User: The target is a PDZ domain-containing protein.

Target sequence: MSKSLKRKNHWTNKVHECVIERGQEGELGFEIRGGAESGHFPYLGEVKPGKVSYQSGKLVPEELVLEVNETPVAGLTIRDVLAVIKHCKDPIRIKCVKQGKLSS

Starting minibinder sequence: PSRLERIRNRLISVIEGYENGIEPSLRELFKIMRESGQEAKRLKDEEKIKLAQELLRQAMYIWLMITQ

The two are predicted to dock like this:
């Protein structure tokens, strides 16, 4: 079995999408860390319980943030990722994947 | 060739090498992601912005395929 087949099967099945709305005061309810200025993908920091207005899925701390709506955000600074989010209308679709696959 | 075309050619070279058994450089893939993102922010033409975003996405998927 080839190396590429094994890698494809594991990571693509673990990408998930979370759909959220901003709160009544415009808040997101989560933090994003990492980014190009640190040489890393953007990833989720703290997700404040009860502060995220979910339509579906869930935001999991430490997961990599791959796309916001139709905009890929790998290689962007955190400031640029936040700017992408700022210009999105609700609902906001966020694609994420677990980091833990690299350590296991 | 334009900067966007140069980025596209670099990604094509990575893909062709990978298909021929050459392990992709993770550093080069991340550079392609960064530069594509910078171009998507800089450019005004919607078709070129979409192309820049697609280049970023493809480099990102290859990076994840190797590291995940």
């Amino acid at each position: 079995m080839s190396k590429s087949l094994k890698r494809k099967n594991h990571w693509t099945n673990k990408v998930h999408e979370c759909v959220i709305e901003r709160g009544q005061e415009g808040e997101l309810g989560f933090e994003i860390r990492g980014g190009a200025e640190s040489g890393h993908f953007p990833y989720l920091g703290e997700v404040k319980p009860g502060k995220v207005s979910y339509q579906s899925g869930k935001l999991v701390p430490e997961e990599l943030v791959l796309e916001v709506n139709e905009t890929p955000v790998a290689g962007l600074t955190i400031r640029d990722v936040l700017a992408v989010i700022k210009h999105c209308k609700d609902p906001i679709r966020i694609k994420c994947v677990k980091q833990g696959k690299l350590s296991s | 060739p334009s900067r966007l075309e140069r980025i596209r050619n670099r990604l094509i070279s990575v893909i062709e090498g990978y298909e021929n058994g050459i392990e992709p450089s993770l550093r080069e893939l991340f550079k392609i992601m960064r530069e594509s993102g910078q171009e998507a922010k800089r450019l005004k033409d919607e078709e070129k912005i979409k192309l820049a975003q697609e280049l970023l996405r493809q480099a990102m998927y290859i990076w994840l395929m190797i590291t995940q």

All structures and outcomes here are computed predictions, untested by experiment.

The first mutant has leucine in place of the binder's Met65, which lies against the target's Lys8 and Trp11. What happens?

Expert: The swap is predicted to be deleterious. Leucine keeps Trp11 but loses Lys8, perhaps because its branched side chain has less reach. The starting design remains the baseline.

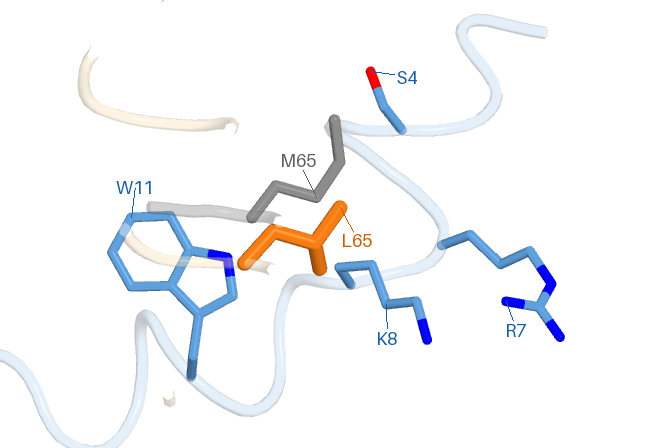
Leucine (orange) in place of binder Met65 (gray), with target residues including Lys8 and Trp11 in blue. In every panel, a dashed line is a polar contact in that particular model; the text counts only contacts that most of the models share.

User: What about isoleucine in place of Gly37, in the binder's second helix, which just grazes the target's Leu76?

Expert: The modelled interface deteriorates sharply, and no reliable binding arrangement emerges. Glycine probably lets this helix approach the target more closely than a bulky side chain allows.

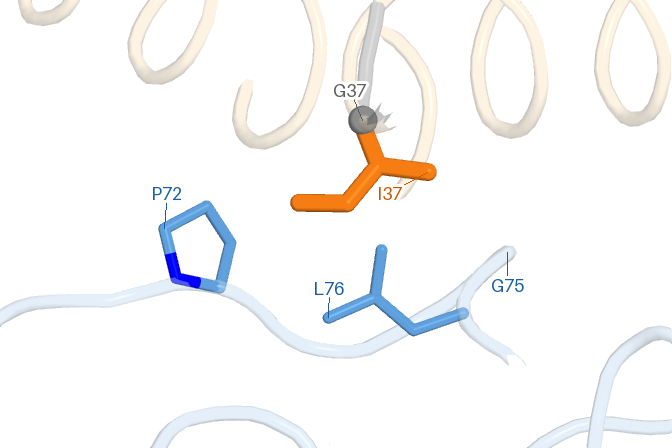
Isoleucine in place of Gly37, near target Pro72, Gly75 and Leu76.

User: Next are alanines in place of Leu56 and Leu64, and arginine in place of Ile66, all in the third helix. Leu56 touches target Pro72 and Ala74, Leu64 touches target Trp11 and Leu66, and Ile66 has no consistent partner.

Expert: Together they are predicted to be strongly deleterious, leaving the binder's placement uncertain. Trimming two leucines plausibly removes too much nonpolar surface, though the effects of the three swaps cannot be separated.

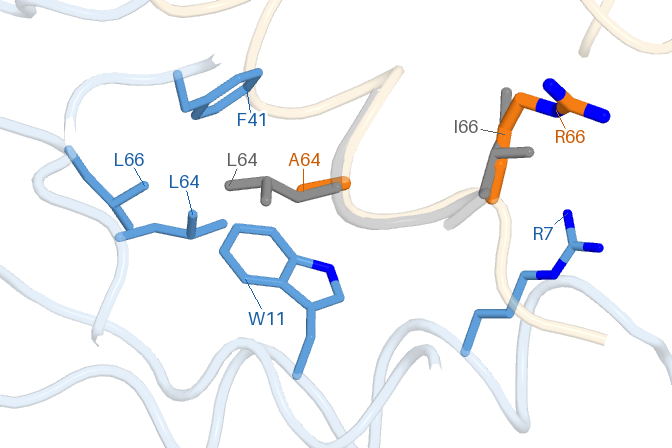
Alanine in place of Leu64 and arginine in place of Ile66, near target Trp11, Phe41 and Leu66.

User: Consider valine in place of Phe30, phenylalanine in place of Met60 and lysine in place of Leu64. On the target, Phe30 meets Gly39, His40, Phe41 and Gly75; Met60 meets Phe41, Leu66 and Ala74; and Leu64 meets Trp11 and Leu66.

Expert: This mutant's modelled interface deteriorates greatly, with no dependable pose. Reshaping two hydrophobic contacts while putting a charge into a third may spoil the fit, but no single swap can be blamed.

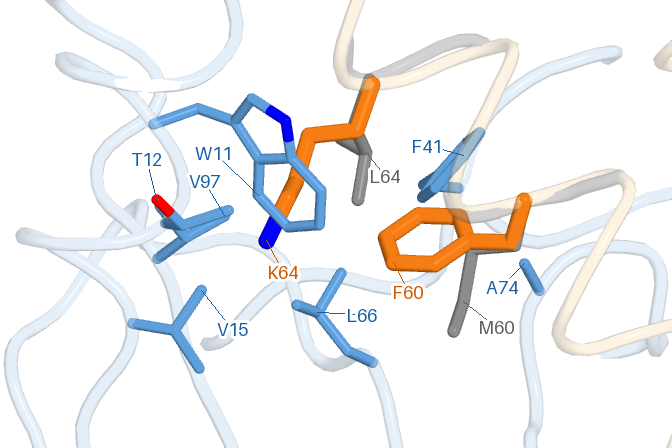
Phenylalanine in place of Met60 and lysine in place of Leu64, near target Trp11, Phe41 and Leu66.

User: And just tyrosine in place of Leu64, beside the target's Trp11 and Leu66?

Expert: That is predicted to be highly deleterious. The binder cannot be placed with confidence, suggesting that a rigid ring with a polar tip fits this hydrophobic patch poorly.

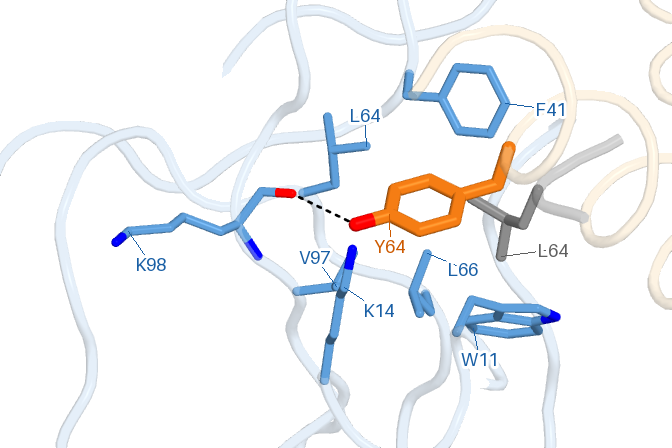
Tyrosine in place of binder Leu64, near target Trp11, Leu66 and Val97.

User: How does glycine fare in place of Leu56, which rests on target Pro72 and Ala74?

Expert: The modelled interface deteriorates. Glycine makes no lasting contact with that target loop, so lost packing is the likely cause, and it may also loosen the helix.

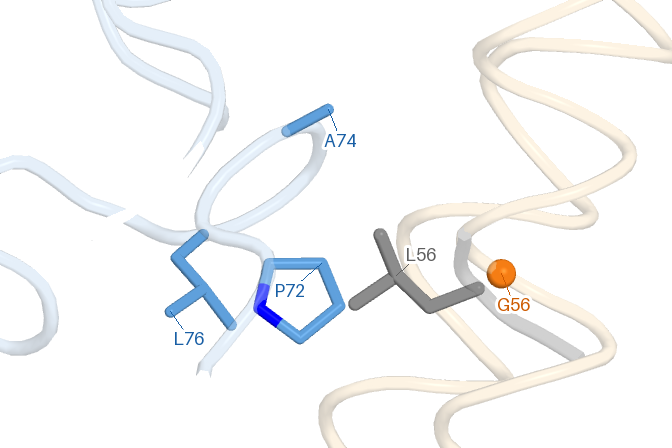
Glycine in place of Leu56, near target Pro72, Ala74 and Leu76.

User: Now take glycine in place of Arg34, glutamine in place of Arg57 and methionine in place of the noncontacting Ile66. Arg34 touches target Ala36. Arg57 forms a salt bridge with target Glu67, hydrogen-bonds to the Glu70 backbone and leans on Pro72.

Expert: The combination is predicted to be severely deleterious, and no trustworthy complex results. Glutamine cannot preserve the salt bridge, which may matter, although the other swaps could contribute.

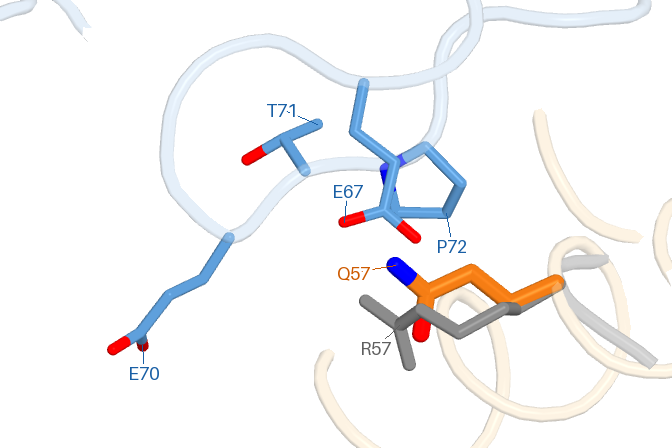
Glutamine in place of Arg57, near target Glu67, Glu70 and Pro72.

User: What about methionine in place of Leu56, again starting from contacts with target Pro72 and Ala74?

Expert: The modelled interface improves, and this mutant becomes the baseline. Met56 keeps Pro72 and trades Ala74 for the target's Val73 and Leu76. Its longer, flexible side chain probably follows this nonpolar loop more closely.

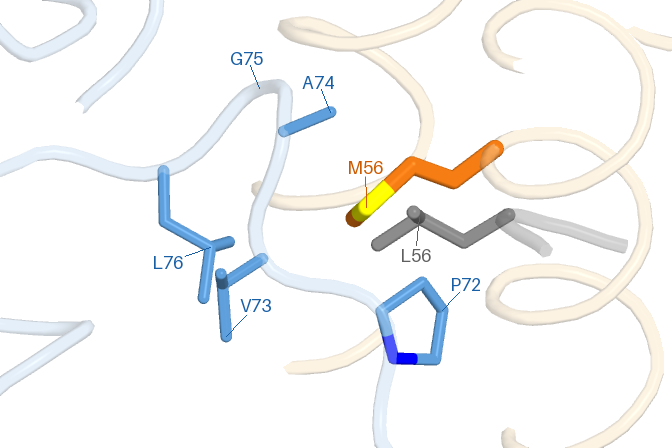
Methionine in place of Leu56, near target Pro72, Val73 and Leu76.

User: And aspartate in place of Arg34, which sits against target Ala36?

Expert: A strongly deleterious effect is predicted. Aspartate only brushes target Ala36 and Gly75, although binder Phe30 gains contact with Gly75. The short, charged side chain seems unable to replace the packing of arginine's long stem.

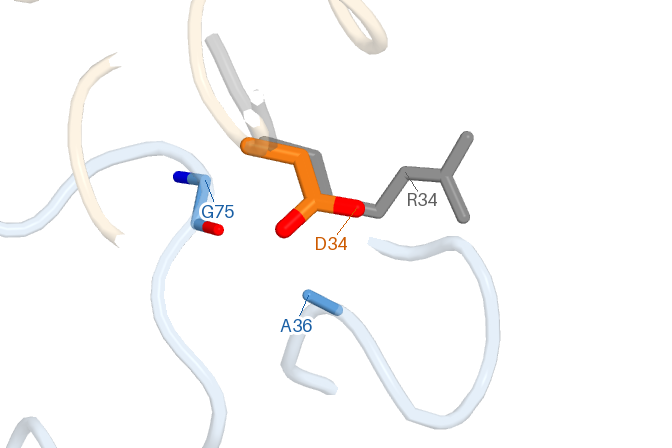
Aspartate in place of Arg34, near target Ala36 and Gly75.

User: Another mutant has leucine in place of Phe30, lysine in place of Met60 and asparagine in place of Met65. In this baseline, Phe30 touches target Ala36, Gly39 and His40; Met60 touches target Phe41, Leu66 and Ala74; and Met65 skims target Trp11.

Expert: The modelled interface deteriorates badly, leaving no clear binding position. Burying lysine's charge among hydrophobic residues is a plausible cause, but that swap is not tested alone.

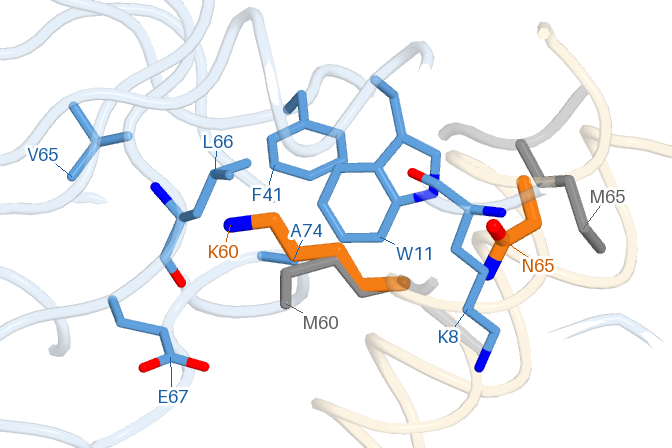
Asparagine in place of Met65 and lysine in place of Met60, near target Trp11, Phe41 and Leu66.

User: What does tyrosine do in place of Lys41, which packs against target Asp80 and forms a salt bridge with it?

Expert: It is predicted to be very deleterious. The binder shifts, and tyrosine meets target Ala36, Glu37 and Thr77. The third helix gains some contacts, but binder Phe30 and Arg34 lose target Ala36, and binder Gln53 loses target Pro72. The charge pair likely helps hold the binder in register.

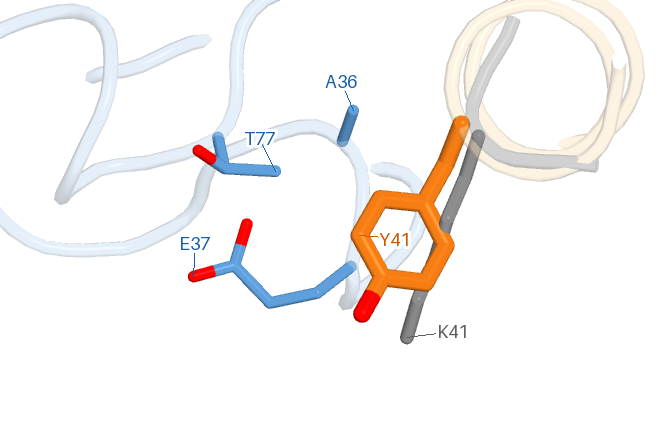
Tyrosine in place of Lys41, near target Ala36, Glu37 and Thr77.

User: How about phenylalanine in place of Tyr61, which lies on target Trp11?

Expert: The prediction is neutral, so the baseline keeps tyrosine. Phenylalanine still contacts Trp11, and binder Ile15 picks up target Met1. The hydroxyl appears dispensable in this setting.

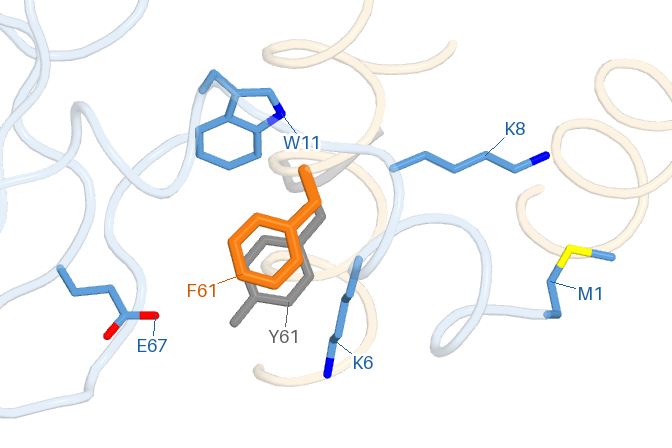
Phenylalanine in place of Tyr61, near target Trp11 and Glu67.

User: And tryptophan in place of Arg57, the partner of target Glu67, Glu70 and Pro72?

Expert: Here the modelled interface deteriorates steeply. Tryptophan keeps Pro72 and hydrogen-bonds to Glu67, but the salt bridge and the bond to the Glu70 backbone disappear. This site probably favors arginine's positive charge and multiple hydrogen-bond donors.

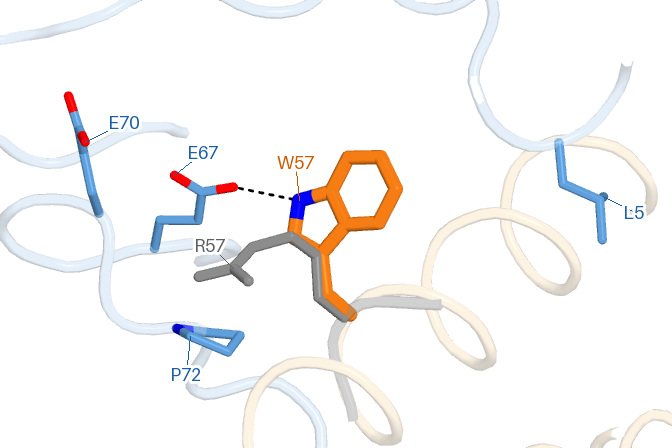
Tryptophan in place of Arg57, near target Glu67, Glu70 and Pro72.

User: What of methionine in place of Leu64, next to target Trp11 and Leu66?

Expert: This swap is predicted to be neutral and is not carried forward. Methionine retains Trp11 and exchanges Leu66 for Phe41 and the target's own Leu64. A flexible nonpolar chain apparently adapts where tyrosine cannot.

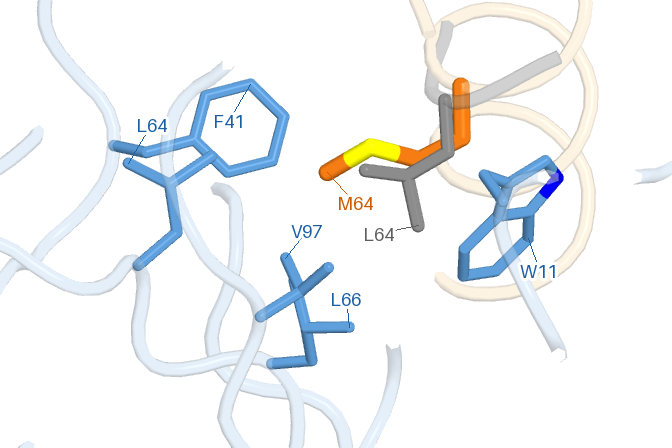
Methionine in place of binder Leu64, near target Trp11, Phe41 and Leu64.

User: Next come asparagines in place of Glu19 and Lys31, neither in steady contact with the target, and aspartate in place of Met65, which skims target Trp11.

Expert: The trio is predicted to be beneficial and joins the baseline. Asn19, in the first helix, hydrogen-bonds to the backbone of target Ser4 and Lys6 and rests against Leu5 and Lys6. Asp65 makes a backbone hydrogen bond with target His10 and a hydrogen bond to Trp11, while Asn31 has no regular partner. The new bonds may secure the target's N-terminal loop, though no swap can be credited individually.

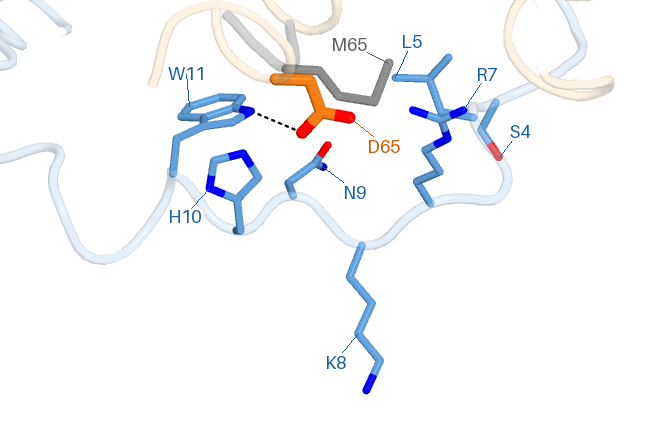
Aspartate in place of Met65, near target residues Ser4 through Trp11.

User: What about valine in place of Met33, which touches target Phe41?

Expert: The modelled interface is about as good as before, so Met33 stays. Valine contacts target Phe41 and Ala74, while binder Phe30 gains Phe41 and loses Ala36. These exchanges may simply balance out.

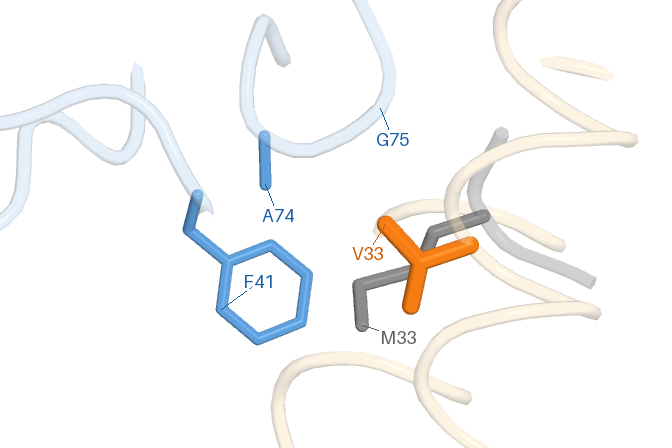
Valine in place of Met33, near target Phe41, Ala74 and Gly75.

User: Which design is best overall, and what does this target want?

Expert: The best carries Asn19, Asn31, Met56 and Asp65. Its interface is confidently modelled and predicted to be far better than the starting one.

Its sequence is: PSRLERIRNRLISVIEGYNNGIEPSLRELFNIMRESGQEAKRLKDEEKIKLAQELMRQAMYIWLDITQ

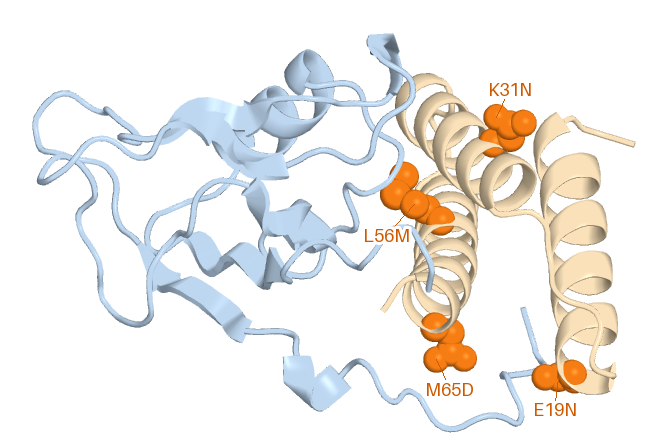
The final complex, with the target pale blue, the binder pale orange and side chains that differ from the start as orange spheres.

The predictions favor a nonpolar face on the binder's third helix: methionine at 56 against the target's Pro72 to Leu76 loop, Met60 against target Phe41 and Leu66, and, around target Trp11, an aromatic ring at 61 and leucine or methionine at 64. They also favor two salt bridges, from binder Arg57 to target Glu67 and from binder Lys41 to target Asp80.

On the second helix, Phe30, Arg34 and methionine or valine at 33 cover the target's Ala36 to Phe41 stretch. Asn19 and Asp65, favored as part of one combination, add hydrogen bonds to the target's N-terminal loop.

The predictions argue against bulk at binder position 37, glycine at 56, aspartate at 34, tyrosine at 64 and aromatic replacements for either salt bridge. Lysine at 60 or 64 also looks risky, though that evidence comes only from combined swaps.